Engineer: The target is PRELI domain containing protein 3B: MKIWTSEHVFDHPWETVTTAAMQKYPNPMNPSVVGVDVLDRHIDASGKLHSHRLLSTEWGLPSIVKSIIGAARTKTYVQEHSVVDPVAKTMELKSTNISFTNMVSVDERLIYKPHPQDSEKTVLTQEAIITVKGVSLGSYLEGLMASTISSNANKGREAMEWVIHKLNAEIEELTASARGSIRTPMAAAAFVEK

The starting nanobody, numbered sequentially along its chain, is: EVQLVESGGGVVQPGGSLRLSCAASGFTFSFSLMYWYRQAAGIERELIARIGWGGDTNYVDSVKGRFTISRDNSENTMYLQMNSLRAEDTGLYYCAKAYLWDKPRENLDIWGQGTLVTVSS

Predicted structure:
């Protein structure tokens, strides 16, 4: 069992970061996420938003991890449960792999909260618990997986910044649209040739 | 059932003020992004103001500095305070909503009946 933790500060308000997190996929920084299915979404009696999602991923894995699961690129599934509490201003995401559970367990927890000293910033706290089962070198493989999770977390943070920028650009386009000439968000996203 | 009911429209002189209300029901207002649109005769509806679920606001240039959008999540109501009204502000004013998990412009097909604002001397 290996525990990996991280903390990151976004220079964006909590509500902006939360919106981006709900709309994170697809994005160019996480090409391995090939499907997102919302299985359930409801608001509980205390006013918290619950979302249950199934993420479909295709990974290129390090050679030693590949020999355990037997494929260079394989589709894996991750179950995610998120809770948005608008009163406490928290968003918590818990995820676990539901593929290859006899060989590996990766449990992740992400918490987004307003920065305690600056309400225009958001703190992301991440934890992953990694367990490799039933093989020699299990602790070495857990260490390699922790390094992969660290790299993927950096890409996930870049994806969040990209989504926030895209959402802000779409809002600016909507407020600047000419009368009778409304463009789709995809047309706005194609403005790379400025 | 999702419903949006606009109110507070009326006849006002140039330079006057009005406050519009949008009463929401049948959905969770606190997780919504809210919008004001207006429609002058012979013109498509145009966005005039937006308020995010956390209270951040955006305005089109023609109303910036004159109009103020706000929300009260405890009353499930959004407001539009309109000051320094001009003849060109005349039109039918509508509110619309989206959830924070909706893609842009999804579910903006639910509108109220509108409230009429007439600016004339």
């Amino acid at each position: 069992m290996k525990i990996w933790t991280s903390e990151h500060v976004f220079d964006h308000p909590w509500e902006t970061v939360t919106t981006a997190a709900m709309q994170k996929y697809p994005n160019p920084m996480n090409p391995s996420v090939v499907g997102v299915d919302v299985l359930d979404r409801h608001i509980d009696a205390s006013g918290k938003l619950h979302s249950h999602r199934l993420l479909s991923t295709e990974w290129g894995l390090p050679s030693i991890v590949k020999s355990i699961i037997g494929a260079a690129r394989t589709k894996t599934y991750v179950q995610e449960h998120s809770v948005v509490d608008p009163v406490a201003k928290t968003m918590e995401l818990k995820s676990t792999n539901i593929s290859f559970t006899n060989m590996v367990s990766v449990d992740e927890r992400l918490i987004y909260k307003p920065h305690p000293q600056d309400s225009e910033k958001t703190v992301l706290t991440q934890e992953a618990i990694i367990t490799v089962k039933g093989v020699s070198l299990g602790s070495y493989l857990e260490g390699l997986m922790a390094s992969t999770i660290s790299s993927n977390a950096n890409k996930g943070r870049e994806a969040m910044e990209w989504v926030i920028h895209k959402l802000n650009a779409e809002i600016e386009e909507l407020t600047a649209s000419a009368r009778g000439s409304i463009r789709t968000p995809m047309a706005a996203a194609a403005f790379v040739e400025k | 059932e999702v419903q949006l009911v606009e109110s507070g429209g009326g006849v006002v002189q140039p330079g006057g003020s009005l406050r519009l209300s949008c009463a929401a029901s049948g959905f969770t207002f606190s997780f919504s992004l809210m919008y004001w649109y207006r429609q002058a005769a012979g013109i498509e509806r145009e966005l005039i103001a937006r308020i995010g679920w956390g209270g951040d606001t955006n305005y089109v240039d023609s109303v910036k500095g004159r109009f103020t959008i706000s929300r009260d999540n405890s009353e499930n109501t959004m407001y539009l305070q309109m000051n320094s009204l001009r003849a060109e502000d005349t039109g039918l004013y509508y509110c619309a909503k989206a959830y924070l998990w909706d893609k842009p412009r999804e579910n903006l097909d639910i509108w109220g009946q509108g409230t009429l604002v007439t600016v004339s001397s």

Analyst: All structures and outcomes here are computed predictions, and none has been measured in an experiment.

Engineer: The first trial combines L100F, W101F and D102Q in the binder's CDR3. How does it fare?

Analyst: It scores far below the starting design, which remains the reference. Originally, binder L100 and W101 both rest on target M22, W101 also reaches target R41 and L49, and the backbone at 100 and 102 hydrogen-bonds to target Q23. The variant cannot be placed reliably, and the mutations' separate effects are unknown.

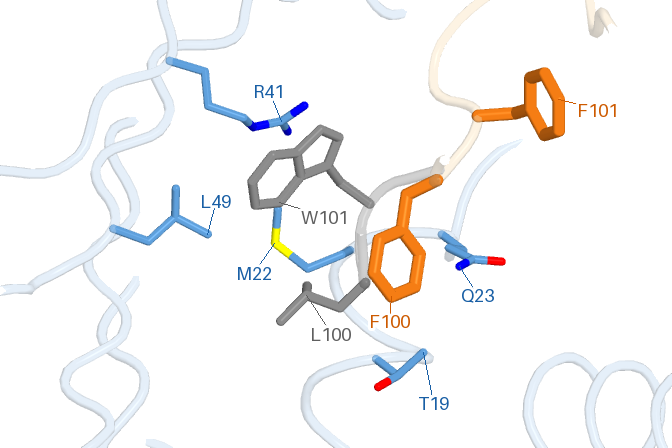
L100F and W101F laid onto the earlier pose, with old side chains gray, new ones orange and target T19, M22, Q23, R41 and L49 blue. Dashes in these pictures mark polar contacts in a single prediction; the text goes by what most predictions agree on, which may be fewer bonds.

Engineer: What about W101F paired with F31L in CDR1?

Analyst: Predicted affinity is much lower. Binder F31 normally lies against a hydrophobic patch of target I43, L49, V84 and P86. Both mutations shrink a large nonpolar side chain and may leave that surface poorly covered, though there is no dependable pose to check.

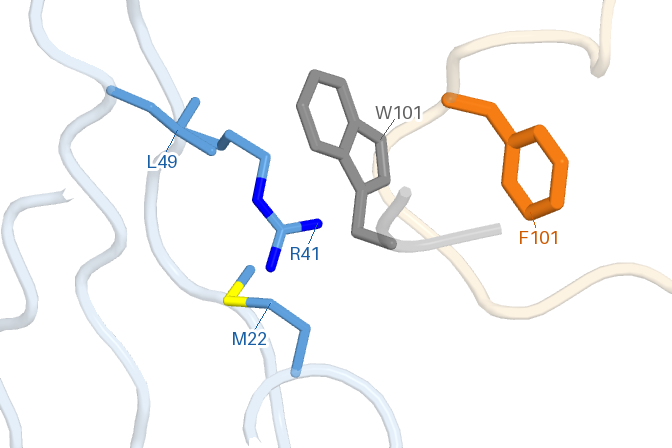
W101F laid onto the earlier pose, beside target M22, R41 and L49.

Engineer: And W101F with D102G, plus N58Y in CDR2?

Analyst: That is computed to be strongly unfavorable. Binder N58 touches target I171 in the reference, but the variant's contacts are uncertain. W101F is common to the trials so far, which suggests that the larger tryptophan ring matters without proving it.

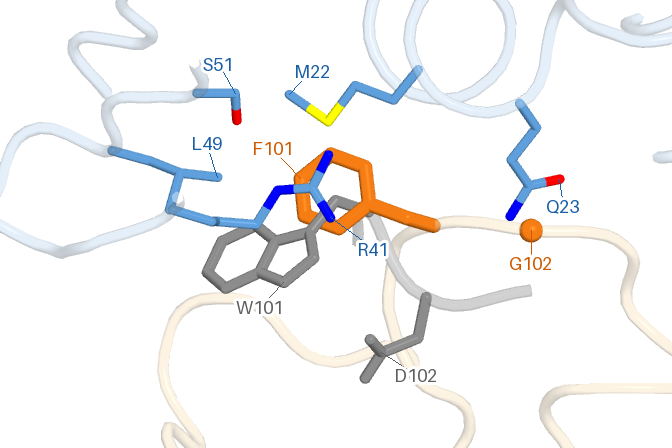
W101F and D102G with target M22, Q23, R41 and L49.

Engineer: What does D56S do alone in CDR2?

Analyst: The modelled interaction gets stronger, and this becomes the reference. Binder D56 has no stable contact, whereas serine hydrogen-bonds to target E15 through both side chain and backbone. The pose adjusts, and the backbones of binder W53 and G54 also bond to E15. Removing a negative charge probably lets the loop settle around that glutamate.

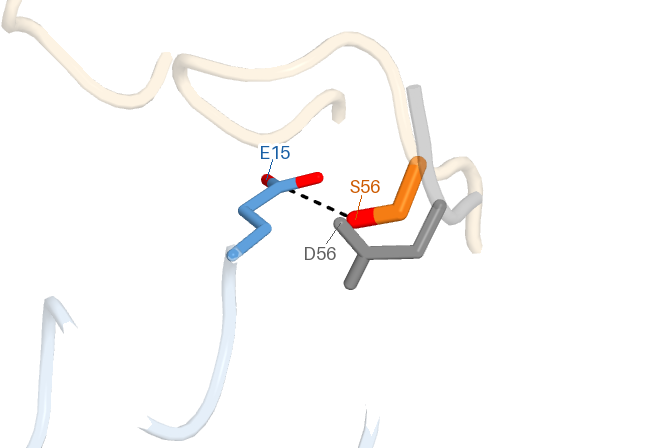
D56S beside target E15.

Engineer: How about N107K in CDR3?

Analyst: It scores about level with the reference, so N107 stays. Although the pose moves, neither asparagine nor lysine holds a lasting contact with the target, which may explain the indifference.

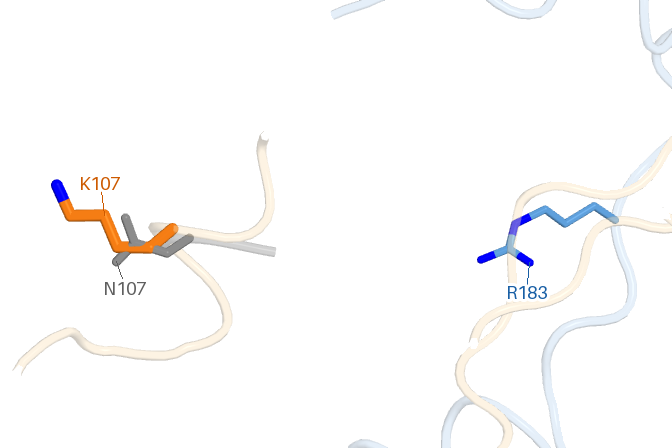
N107K with target R183.

Engineer: Suppose N107I comes with R50V and N58I in CDR2.

Analyst: Predicted affinity is far lower. Binder R50 and N58 both lean on I171, in a target helix, and no trustworthy pose emerges after the mutations. Branched hydrophobic residues might seem natural partners for isoleucine, but the original reach or polarity may matter more.

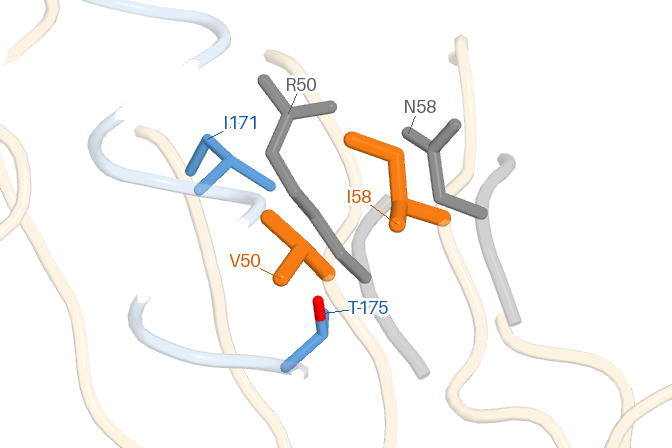
N58I and R50V with target I171 and T175.

Engineer: What happens with R105Y and E106I in CDR3?

Analyst: The pair is computed to be favorable, and both carry forward. Binder R105 only grazes target E170, while tyrosine lies against target Q23 and L167. Position 106 has no persistent contact either way. As the pose changes, binder framework residue L47 gains target T175, and binder W101 loses target M22. The tyrosine's packing could explain the gain, but so could removing the glutamate's charge.

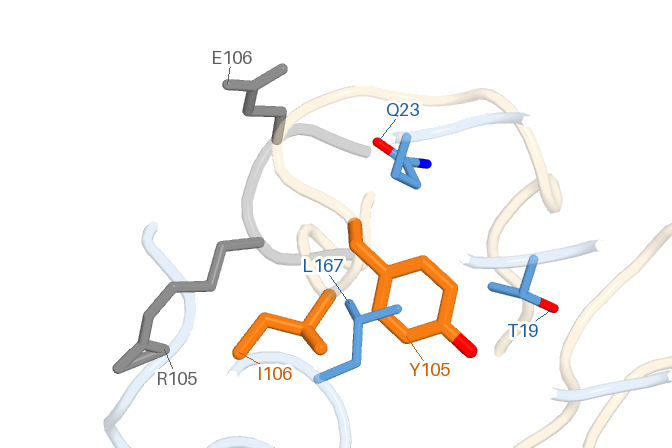
R105Y and E106I near target T19, Q23 and L167, with the old binder laid onto the new pose.

Engineer: Next come T28I and L33Y in CDR1, with Y105R restoring the arginine.

Analyst: This scores above the reference and replaces it. Binder L33 has no regular partner, but Y33 hydrogen-bonds to target E15 and T19 and packs against T19. Binder I28 keeps the threonine's contact with target I43, and binder R105 returns to skimming target E170. In the shifted pose, binder D61 forms a salt bridge with target R179, while binder L47 leaves target T175. The reach and hydroxyl of Y33 plausibly help, although its effect is not isolated.

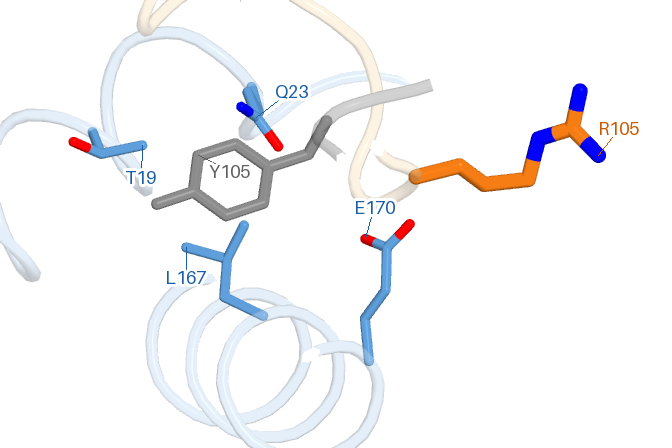
Y105R with target T19, Q23, L167 and E170.

Engineer: What of G52N in CDR2 together with W101F and P104L in CDR3?

Analyst: The modelled interaction gets much weaker. Binder F101 retains the tryptophan's partners, position 52 still just brushes target E15, and position 104 loses its faint touch on target E170. However, the pose moves, and hydrogen bonds to target E15 disappear from binder Y33 and the backbones of G55 and S56. A side chain at 52 may disturb that loop, but the other mutations could also contribute.

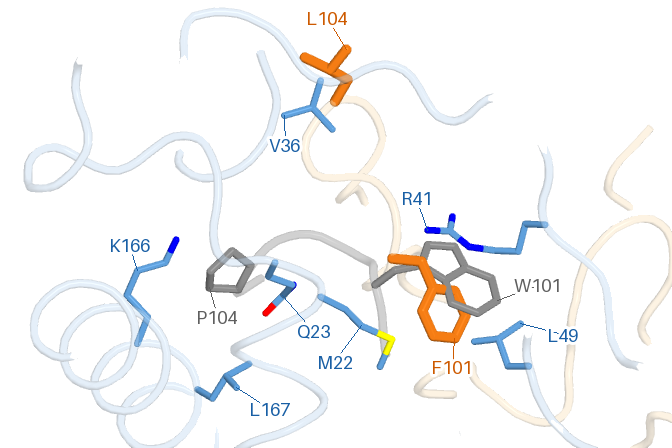
W101F and P104L with target M22, R41, L49, K166 and L167.

Engineer: And L100M by itself in CDR3?

Analyst: Predicted affinity is higher, making this the new reference. With some movement of the pose, methionine keeps the leucine's packing against target M22 and its backbone bond to target Q23, and also reaches target T18. A flexible, unbranched chain seems to fit this helical surface better.

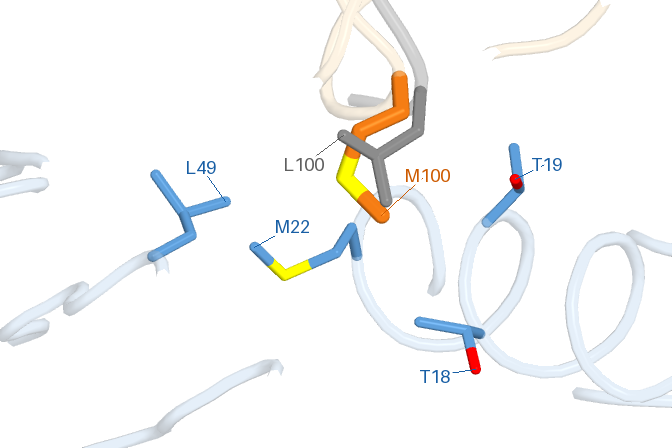
L100M among target T18, T19, M22 and L49.

Engineer: How does N58L in CDR2 compare?

Analyst: It scores below the reference. Asparagine sits against target I171, whereas leucine hardly meets it. The binder shifts so that its R50 loses target I171 and its P104 loses target E170, which binder I106 now touches. Shape or polarity appears to count for more here than added hydrophobicity.

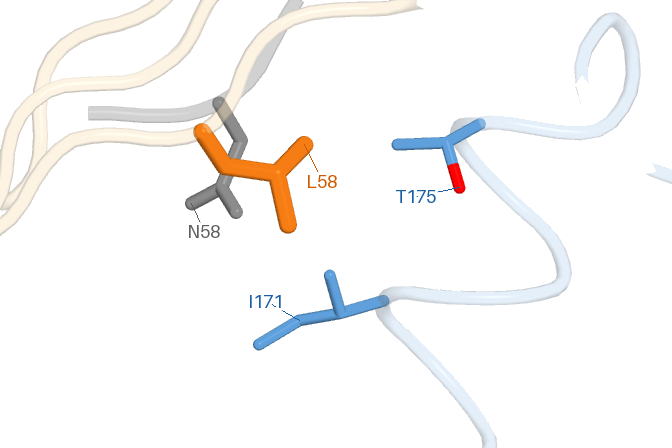
N58L beside target I171 and T175.

Engineer: What about F31V in CDR1, with D102E and I106R in CDR3?

Analyst: The combination is computed to be unfavorable. Valine gives up the phenylalanine's hold on target I43, L49, V84 and P86, and binder W53 loses its backbone bond to target E15. Binder E102 keeps the backbone bond to target Q23, and binder R106 adds a salt bridge to target E173. That bridge apparently cannot offset the lost packing.

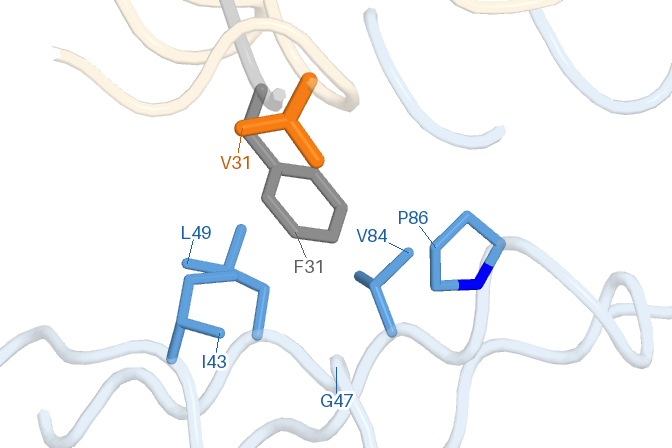
F31V with target I43, L49, V84 and P86.

Engineer: Take F31A along with R50W and S56K in CDR2.

Analyst: That scores far below the reference. Of the hydrophobic patch, alanine retains only a glancing contact with target L49. Lysine preserves the backbone bond to target E15 but lacks the serine's side-chain bond, and binder M100 slips off target T18. Binder W50 keeps target I171 and adds T175, so the losses at 31 and 56 are the likelier causes.

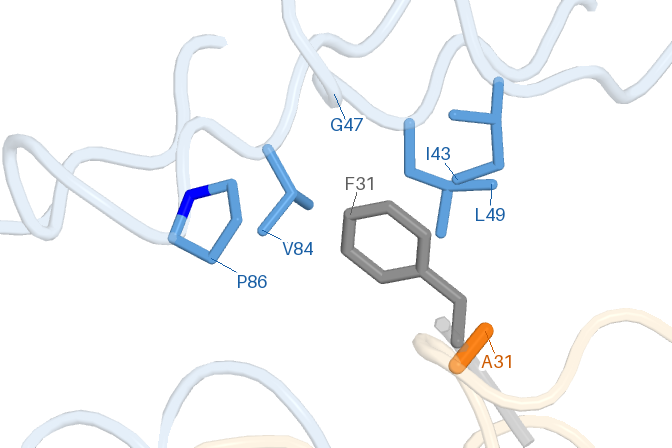
F31A with target I43, L49, V84 and P86.

Engineer: What does the single CDR3 mutation P104T do?

Analyst: Predicted affinity drops sharply. In the current reference, the proline nestles against target L167 and E170. Threonine trades this for a backbone hydrogen bond to target K166, and binder M100 loses target T18 as the pose changes. Proline's rigid ring probably shapes the loop as well as providing contact.

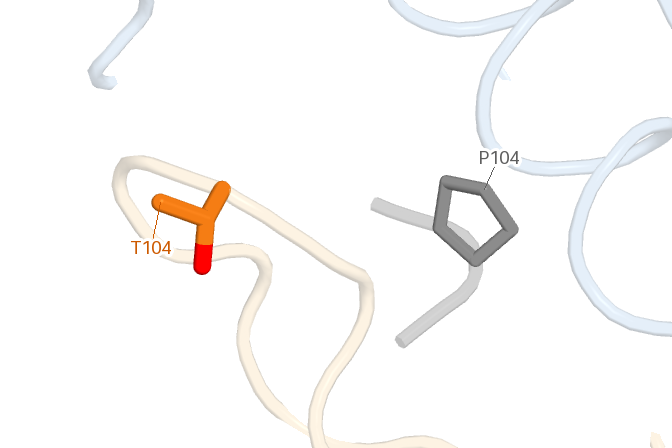
P104T, with the old binder laid onto the new pose.

Engineer: And P104Y at the same position?

Analyst: It is computed to be highly unfavorable. Tyrosine rests on target K166 instead of L167 and E170. Binder M100 loses target T18 and M22, and binder D102 loses its backbone bond to target Q23. These losses along CDR3 support the idea that proline organizes the loop.

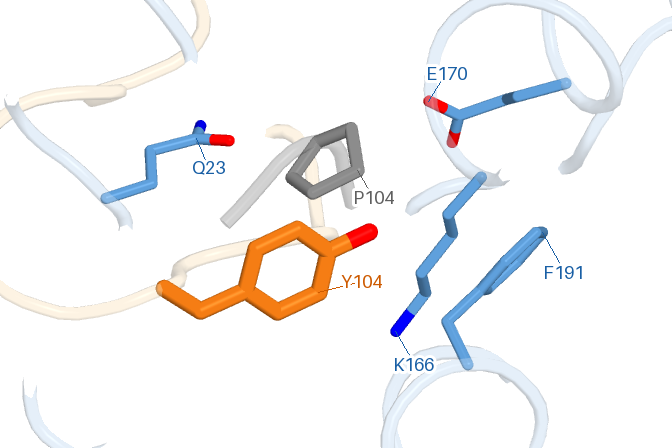
P104Y near target Q23, K166, E170 and F191, with the old binder laid onto the new pose.

Engineer: How does M100Y fare in that loop?

Analyst: The modelled interaction becomes far weaker. Tyrosine keeps the backbone bond to target Q23 but lies on target T19 and Q23 instead of T18 and M22. Binder D102 swaps its bond to target Q23 for a salt bridge with target R41, and binder I106 replaces P104 against target E170. The ring may be too bulky for the methionine's site.

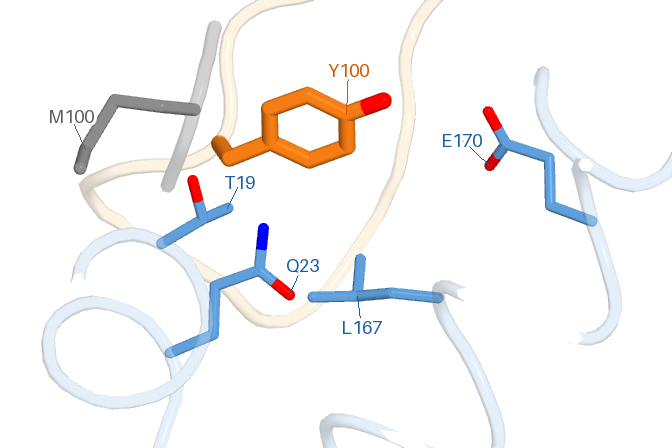
M100Y near target T19, Q23, L167 and E170, with the old binder laid onto the new pose.

Engineer: What about Y33W in CDR1 with P104V in CDR3?

Analyst: Predicted affinity is lower. Tryptophan still covers target T19 but loses the tyrosine's hydrogen bonds to target E15 and T19, while valine maintains none of the proline's contacts. Binder D61 gains packing against target R179, but binder K64 brings a like charge near that arginine. Either mutation could account for the decline.

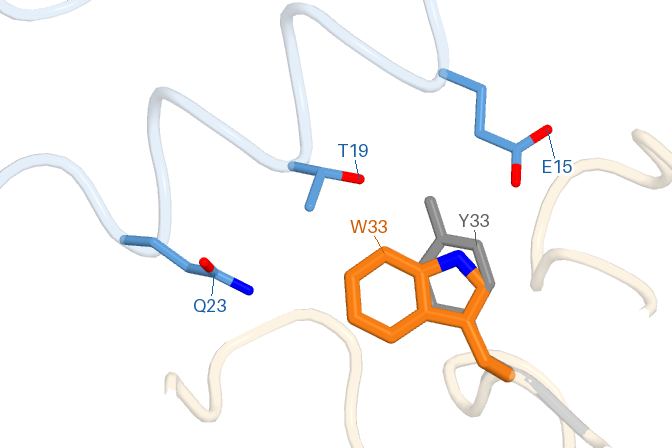
Y33W with target E15, T19 and Q23.

Engineer: And S56N in CDR2 with M100D in CDR3?

Analyst: The variant scores far below the reference. No reliable pose shows what becomes of the serine's bonds to target E15 or the methionine's packing on target T18 and M22. Burying a charged aspartate against M22 would probably be costly, though asparagine may also fit poorly.

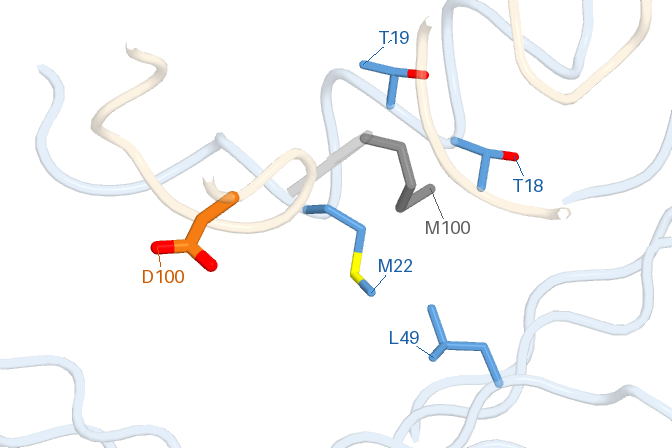
M100D laid onto the earlier pose, among target T18, T19, M22 and L49.

Engineer: Which design ranks highest overall?

Analyst: The one carrying T28I, L33Y, D56S, L100M and E106I. Its interface is confidently modelled, and its predicted affinity is much higher than the starting design's. Its sequence is: EVQLVESGGGVVQPGGSLRLSCAASGFIFSFSYMYWYRQAAGIERELIARIGWGGSTNYVDSVKGRFTISRDNSENTMYLQMNSLRAEDTGLYYCAKAYMWDKPRINLDIWGQGTLVTVSS

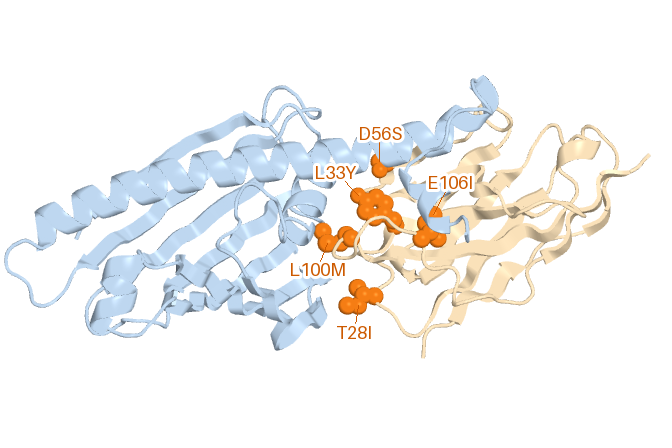
The whole final complex, with the target pale blue, the binder pale orange and side chains that differ from the start as orange spheres.

Engineer: So what does this target want from a binder?

Analyst: The predictions favor neutral hydrogen-bond donors around target E15 and T19: serine at binder 56, tyrosine at 33 and the CDR2 backbone. They also favor keeping large aromatics, with binder F31 on target I43, L49, V84 and P86, binder W53 on target W14, T18 and V84, and binder W101 on target M22, R41 and L49. The case for 31, 33 and 101 comes from combined mutations, and that for 53 from contacts alone.

In CDR3, the predictions favor flexible, nonpolar methionine at 100 and proline at 104, while asparagine at binder 58 is preferred to leucine beside target I171. They argue against a charged residue at 56, a smaller side chain at 31 or 101, an aromatic ring or negative charge at 100, and replacing the proline at 104.